# Mutating a minibinder against TFB5

The target was general transcription and DNA repair factor IIH subunit TFB5, from the Elliptochloris clade.

Target sequence: MRGVLLQCDVPTKEFILSLNDSKPTNERFVILDLDDTRLFVQPTVVEWLEKRLKEFNEENTYQPPRREDMR

Starting binder sequence: QSQLIAIDFENLSELLIFLLASYSSSGRTRSTATNIIIKVIKKMPKPELDDEFEEKLRKVAKDKPELKDLAEIIMEFIEEKKKKQ

Structure prediction before any mutation:
Amino acid sequence: MRGVLLQCDVPTKEFILSLNDSKPTNERFVILDLDDTRLFVQPTVVEWLEKRLKEFNEENTYQPPRREDMR
Amino acid sequence: QSQLIAIDFENLSELLIFLLASYSSSGRTRSTATNIIIKVIKKMPKPELDDEFEEKLRKVAKDKPELKDLAEIIMEFIEEKKKKQ
Repeated sequence: MRGVLLQCDVPTKEFILSLNDSKPTNERFVILDLDDTRLFVQPTVVEWLEKRLKEFNEENTYQPPRREDMR
Repeated sequence: QSQLIAIDFENLSELLIFLLASYSSSGRTRSTATNIIIKVIKKMPKPELDDEFEEKLRKVAKDKPELKDLAEIIMEFIEEKKKKQ
């Protein structure tokens, strides 16, 4: 069974698990939940996960004052 | 800091050997390491539980005496899994 070991911090792992949990059972990609910082996943989703994580981190790394939200 | 490290493994037996070889440097407790290793073994398909893998496992345990008890637990699970099929 081929796969990819992902190592990341706890909030990132929780985000990946939330993406997995939102999929139907037959589309889930997490093979093993090893510990707080490591997952073993299907290799086909790694590129998609990297994109989703980049978007997630940009939303949470820095948030300037709500200029667009000033109504 | 929110970096994702990705390591490709051809099969679960290679993952297991990697996890064992990195156990002492990982900073994990023995109970945590045991739980991780058992999760991998329970998922491994029977063709990956061949004699070559078992020899590699015994060699790792022999080379690292701190892994002896863990290796014995692993061998028990392997034998039980072989009997279920």

Nothing was measured in the laboratory: all structures and effects on binding were predicted by a model.

## Trial 1: binder position 6

Mutating alanine 6 to isoleucine left predicted binding essentially unchanged. On the binder's strand, alanine had only grazed the target, whereas isoleucine rested against target Leu6, Val46 and Glu50. Elsewhere, binder Arg28 lost its bonds to target Asp35 and Thr37, which may have offset the added packing. The starting design remained the parent sequence, the one from which the next variant was made.

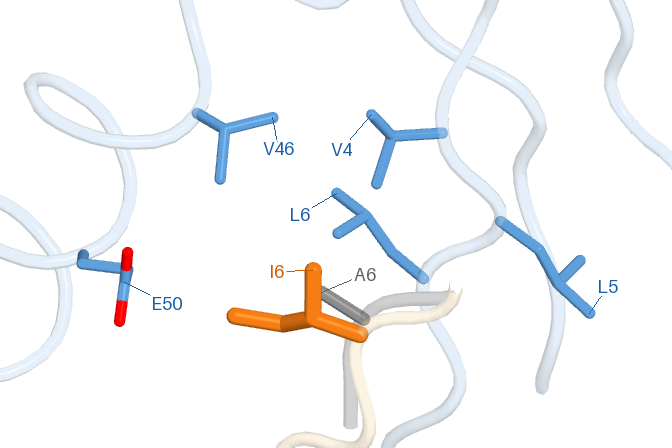
Binder alanine 6 to isoleucine, with the old side chain in gray, the new one in orange and target residues including Leu6, Val46 and Glu50 in blue. Throughout, dashed lines are the polar contacts of just the one model drawn; the discussion ignores those that don't recur across predictions.

## Trial 2: binder position 4

With leucine 4 to asparagine, predicted affinity fell, and the mutation was dropped. This loop leucine had nestled against target Leu6, Cys8 and Leu53, while asparagine made only glancing contacts. The two side chains are similar in size, so the likely problem was placing a polar amide against a hydrophobic patch.

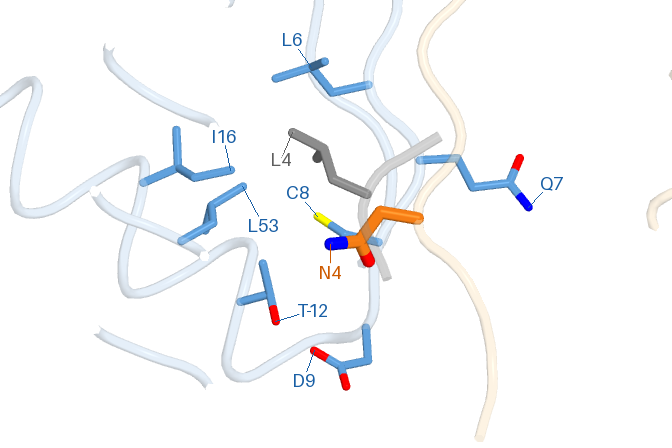
Binder leucine 4 to asparagine, with target residues including Leu6, Cys8, Thr12 and Leu53.

## Trial 3: binder position 7

Changing isoleucine 7 to threonine made little difference to predicted binding, so the parent sequence stayed. Both residues formed a backbone hydrogen bond with target Leu5. Threonine is beta-branched like isoleucine and suits a strand, which may explain why the pairing survived.

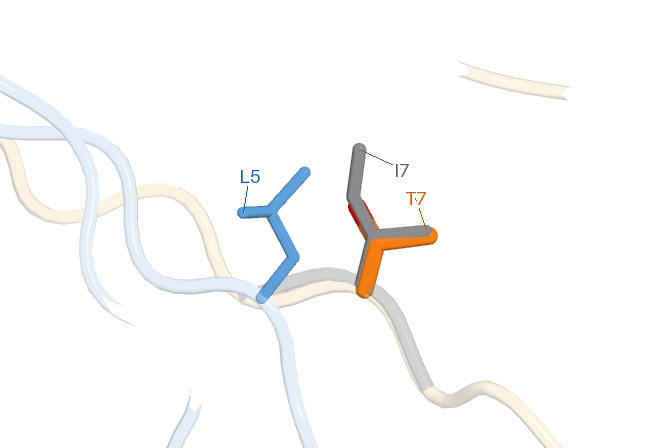
Binder isoleucine 7 to threonine, beside target Leu5.

## Trial 4: binder positions 5, 28 and 43

Together, isoleucine 5 to arginine, arginine 28 to tyrosine and lysine 43 to glutamate came out about level in the prediction and were not kept. Binder Arg5 preserved the backbone bond to target Gln7. Binder Tyr28 offered a hydrogen bond to target Asp35 in place of a salt bridge, and gave up contact with target Thr37 and Arg38. Despite its reversed charge, binder Glu43 still lay against target Met1, Ile31 and Leu32, suggesting that this contact did not require a positive charge.

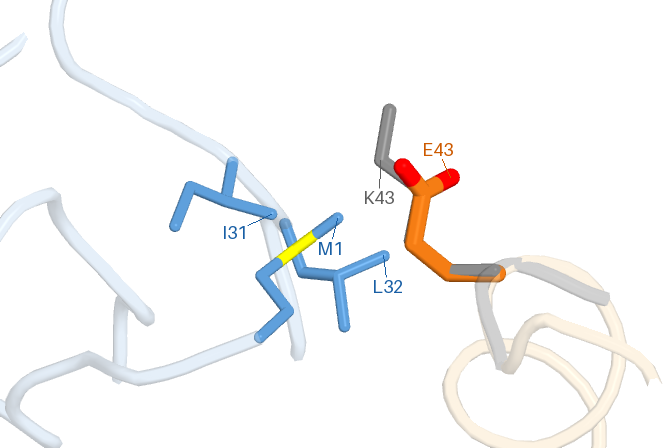
Binder lysine 43 to glutamate, with target Met1, Ile31 and Leu32.

## Trial 5: binder positions 10, 18 and 48

After glutamate 10 to glutamine, phenylalanine 18 to leucine and glutamate 48 to tryptophan, predicted binding was greatly reduced, and the set was discarded. The original residues had provided, respectively, a salt bridge to target Arg2, packing against target Leu5 and a hydrogen bond to the backbone of target Met1. The variant could not be placed reliably on the target, and no single mutation could be blamed.

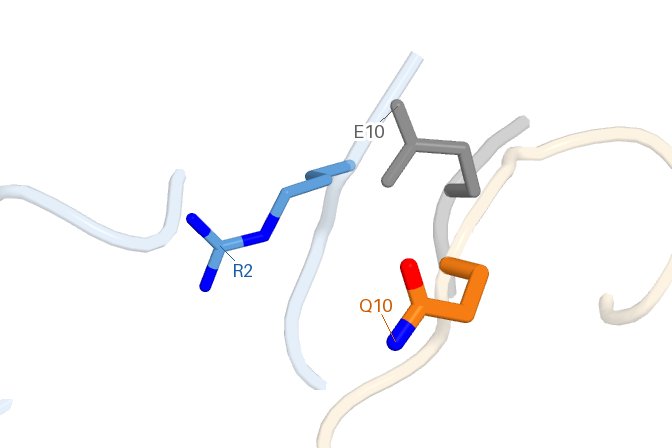
Binder glutamate 10 to glutamine, with target Arg2.

## Trial 6: binder position 15

The single mutation leucine 15 to lysine made the modelled interaction far weaker and was rejected. From the binder's first helix, leucine had pressed against target Leu5 and Phe40. With lysine, the model found no dependable arrangement of the complex, plausibly because burying a charge among nonpolar side chains is costly.

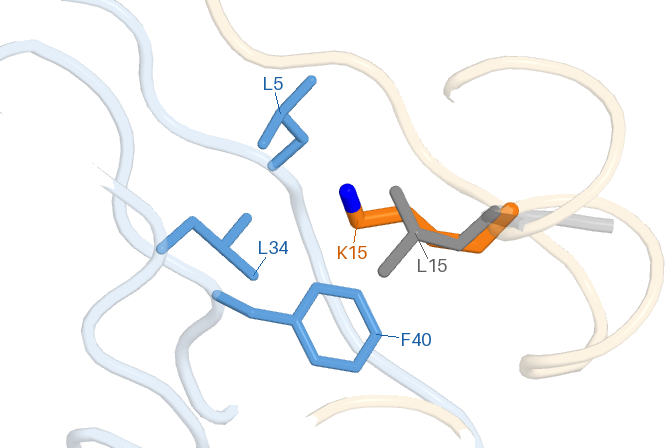
Binder leucine 15 to lysine, with target Leu5, Leu34 and Phe40.

## Trial 7: binder position 43

Lysine 43 to isoleucine left predicted affinity about where it was, and the parent sequence stood. In the binder's second helix, lysine had reached target Met1, Ile31 and Leu32, of which the shorter isoleucine retained only Leu32. A more hydrophobic residue with less reach apparently offered no net advantage.

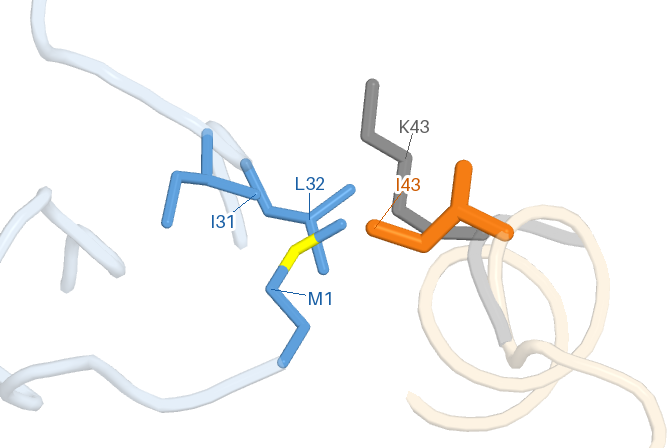
Binder lysine 43 to isoleucine, near target Met1, Ile31 and Leu32.

## Trial 8: binder positions 8, 9 and 11

With aspartate 8 to methionine, phenylalanine 9 to asparagine and asparagine 11 to leucine, predicted binding was about unchanged, and none was retained. Binder Met8 gave up the salt bridge to target Arg2 but met target Leu5 through packing and a backbone bond. Binder Asn9 left target Leu5 and Phe40 for Arg2 and Val4, and binder Leu11 leaned on target Arg2. The backbone bond to target Gly3 passed from binder position 9 to Glu10. The strand seemed to have slipped in register, perhaps letting methionine partly replace the lost ring.

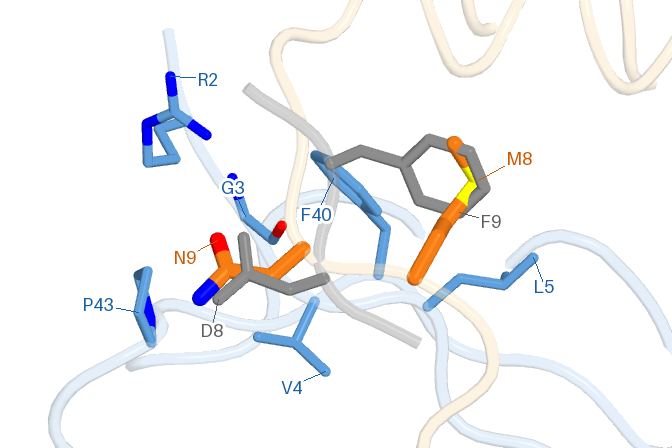
Binder phenylalanine 9 to asparagine and aspartate 8 to methionine, with target residues including Arg2, Gly3, Leu5 and Phe40.

## Trial 9: binder positions 9, 11 and 12

Phenylalanine 9 to tyrosine, asparagine 11 to serine and leucine 12 to tryptophan came out far behind in the prediction and were dropped. Binder Tyr9 maintained the packing against target Leu5 and Phe40, and binder Ser11 stayed peripheral. Binder Leu12 had touched target Met1 and Phe40; tryptophan instead spread across target Arg2, Ile31, Leu32 and Phe40, while binder Lys43 lost target Met1 and Ile31. Crowding was a possible cause, although the mutations were not tested separately.

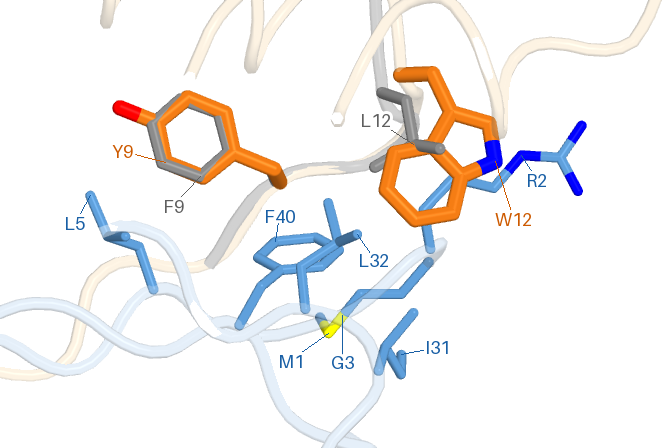
Binder phenylalanine 9 to tyrosine and leucine 12 to tryptophan, with target residues including Met1, Leu5, Ile31 and Phe40.

## Trial 10: binder positions 11, 12 and 15

On combining asparagine 11 to histidine, leucine 12 to alanine and leucine 15 to proline, predicted affinity fell steeply, and the parent sequence was kept. Between them, the leucines had covered target Met1, Leu5 and Phe40. No trustworthy complex emerged for the variant. Alanine removes hydrophobic surface and proline tends to disrupt helices, so either could have contributed.

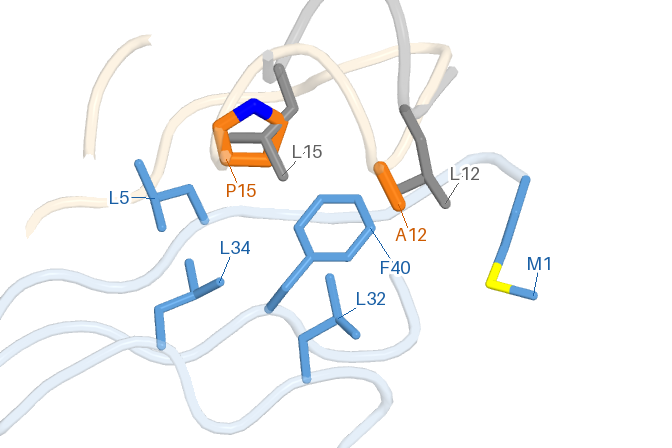
Binder leucine 12 to alanine and leucine 15 to proline, with target residues including Met1, Leu5 and Phe40.

## Trial 11: binder position 48

Glutamate 48 to aspartate had no clear effect on predicted binding and was not adopted. The shorter loop side chain lost its hydrogen bond to the backbone of target Met1 and found no lasting replacement. That bond therefore seemed to contribute little.

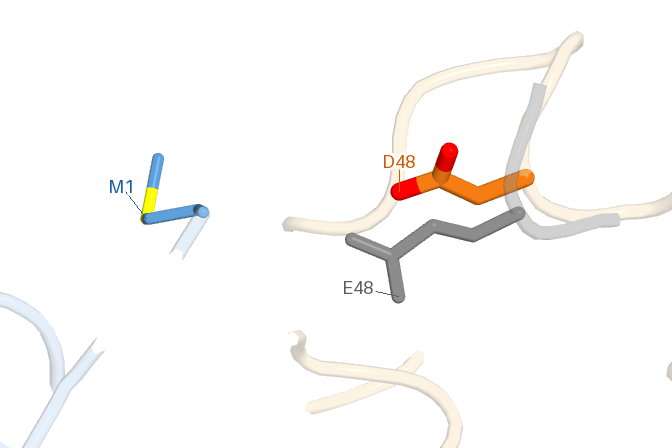
Binder glutamate 48 to aspartate, with target Met1.

## Trial 12: binder position 36

With isoleucine 36 to alanine, the modelled interface improved, and this variant became the parent sequence. Isoleucine, in the second helix, had contacted target Leu34 and Asp35, whereas alanine met only Leu34. Binder Thr32 now settled against target Asp35 and binder Lys39 against target Leu34, while binder Arg28 gained a hydrogen bond to target Gln7. The smaller side chain may have let the helix sit closer to the target.

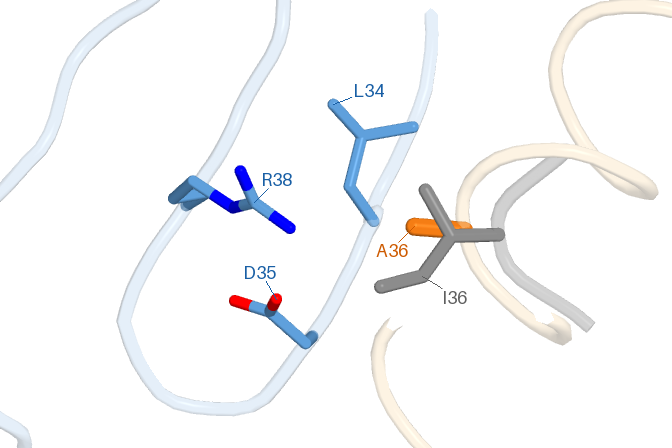
Binder isoleucine 36 to alanine, with target Leu34, Asp35 and Arg38.

## Trial 13: binder positions 8, 53 and 64

Adding aspartate 8 to serine, phenylalanine 53 to leucine and lysine 64 to isoleucine raised predicted affinity, and all three joined Ala36 in the parent sequence. By this stage binder Asp8 only brushed target Arg2, Gly3 and Val4, and serine similarly skimmed the last two. Binder positions 53 and 64 had no persistent target contact before or after. The contacts did not explain the gain or show which mutation caused it.

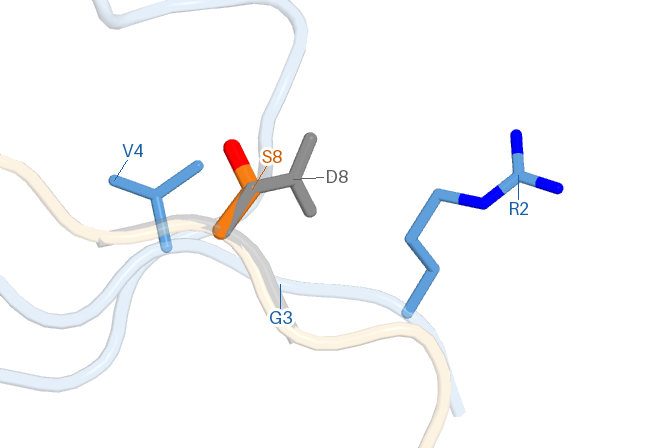
Binder aspartate 8 to serine, beside target Arg2, Gly3 and Val4.

## Trial 14: binder positions 3, 10 and 33

Glutamine 3 to alanine, glutamate 10 to aspartate and alanine 33 to methionine weakened the modelled interaction and were set aside. Binder Glu10 had lain along target Arg2 and formed a salt bridge with it, but aspartate, equally charged and one carbon shorter, hardly reached it. Binder Ala3 and Met33 made only faint contacts. The lost reach was a plausible cause, though this trial did not isolate it.

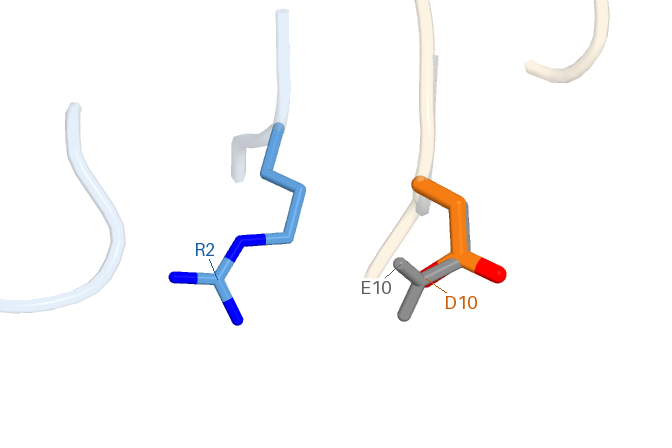
Binder glutamate 10 to aspartate, with target Arg2.

## Trial 15: binder position 43

After lysine 43 to phenylalanine, predicted binding was much the same, and the parent sequence stayed. The ring kept lysine's contacts with target Met1 and Leu32 and added target Ile31. As with glutamate and isoleucine earlier, the position appeared to tolerate different chemistry without rewarding it.

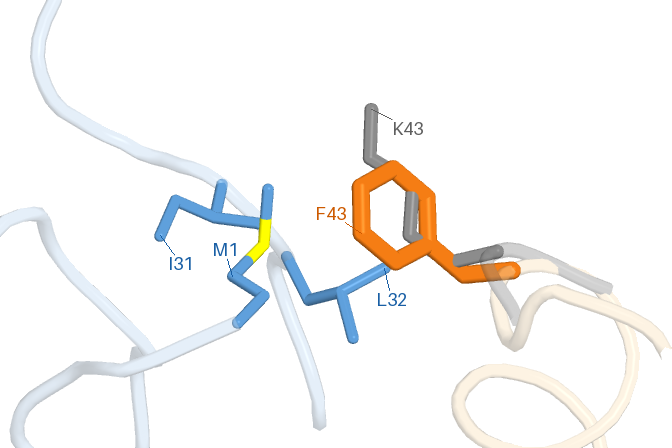
Binder lysine 43 to phenylalanine, with target Met1, Ile31 and Leu32.

## Trial 16: binder positions 3, 7 and 9

With glutamine 3 to alanine, isoleucine 7 to threonine and phenylalanine 9 to glutamine, the modelled interface deteriorated sharply, and the set was rejected. Backbone bonds to target Gly3 and Leu5 persisted, but binder Gln9 lost the packing against target Leu5 while still meeting Phe40. Binder Arg28 also lost its salt bridge to target Asp35. Since binder Thr7 had been tolerated alone, the missing ring was a reasonable suspect. Trial 8 had removed it without penalty, but there the strand had rearranged and methionine covered target Leu5.

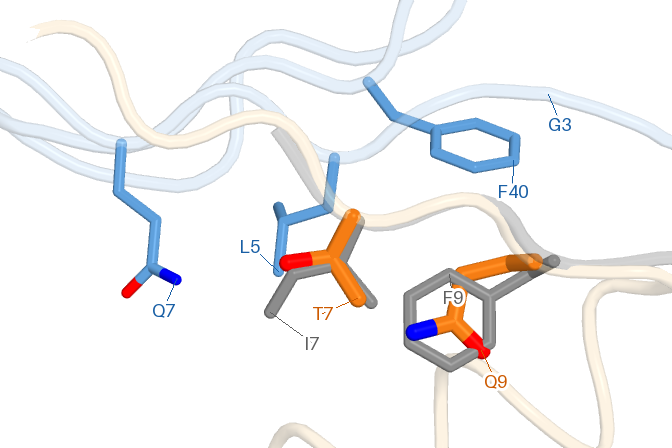
Binder phenylalanine 9 to glutamine and isoleucine 7 to threonine, with target Gly3, Leu5, Gln7 and Phe40.

## Trial 17: binder positions 11, 12 and 39

Asparagine 11 to tyrosine, leucine 12 to glutamine and lysine 39 to aspartate greatly reduced predicted binding and were not carried forward. Binder Tyr11 remained marginal, while binder Gln12 kept target Met1 but lost Phe40. Binder Asp39 lacked lysine's hydrogen bond to the backbone of target Asp33, and binder Leu15 lost its packing against target Leu5. Poorer hydrophobic coverage and a negative charge near an acidic stretch could both have mattered.

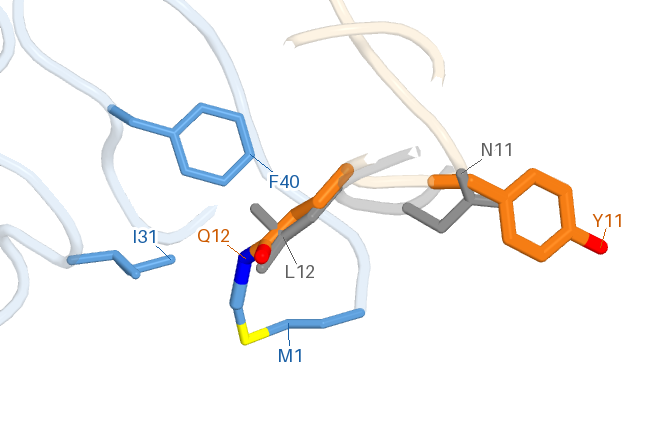
Binder leucine 12 to glutamine and asparagine 11 to tyrosine, with target Met1, Ile31 and Phe40.

## Trial 18: binder position 5

Isoleucine 5 to valine roughly tied with the parent sequence in the prediction and was not kept. The backbone hydrogen bond to target Gln7 remained, as it had with arginine, suggesting that this position worked mainly through its backbone.

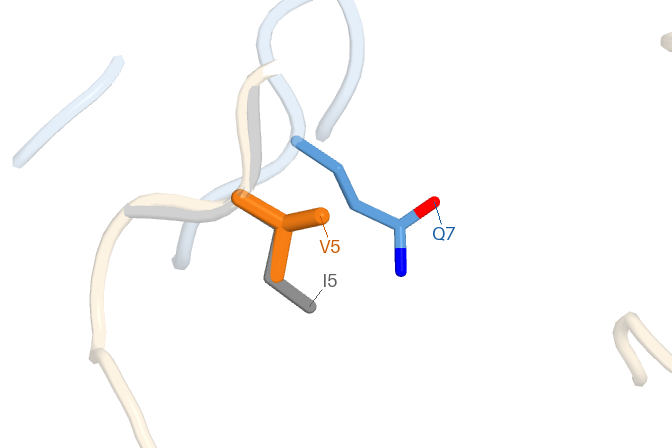
Binder isoleucine 5 to valine, beside target Gln7.

## The final design and what the predictions favored

The best design came from trial 13 and carried aspartate 8 to serine, isoleucine 36 to alanine, phenylalanine 53 to leucine and lysine 64 to isoleucine. It came out far ahead of the starting design in the prediction, with a confidently modelled interface.

Final binder sequence: QSQLIAISFENLSELLIFLLASYSSSGRTRSTATNAIIKVIKKMPKPELDDELEEKLRKVAKDIPELKDLAEIIMEFIEEKKKKQ

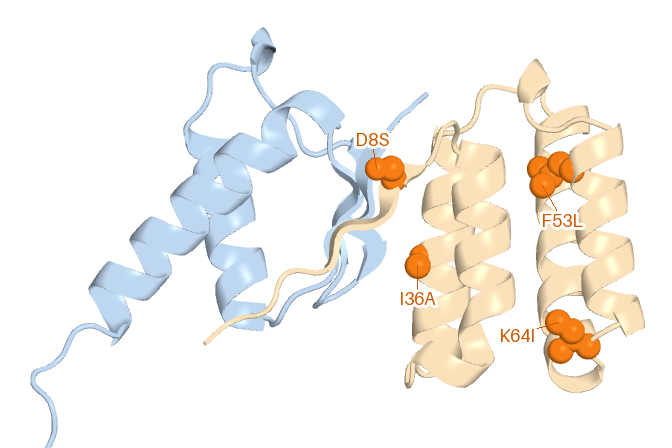
The final complex, with the target in pale blue, the binder in pale orange and side chains that differ from the start as orange spheres.

The predictions favored a binder strand whose positions 5, 7 and 9 paired with the backbone of target Gln7, Leu5 and Gly3, flanked by hydrophobic side chains. The clearest evidence was for binder Leu4 against target Leu6, Cys8 and Leu53, and for binder Leu15 against target Leu5 and Phe40. Binder Phe9, Leu12 and Phe18 completed that second patch, although they were changed only in combinations.

Against target Leu34, the model preferred a small alanine to isoleucine at binder position 36. More tentatively, it favored the reach of binder Glu10 toward target Arg2, and binder Lys39 beside the backbone of target Asp33. Binder positions 5, 7, 28, 43 and 48 accepted the alternatives tried.

The predictions argued against a polar residue at binder position 4 or a charge at position 15. Every combination that replaced binder Leu12 also fared badly, so a medium-sized hydrophobic side chain remained the best-supported choice there.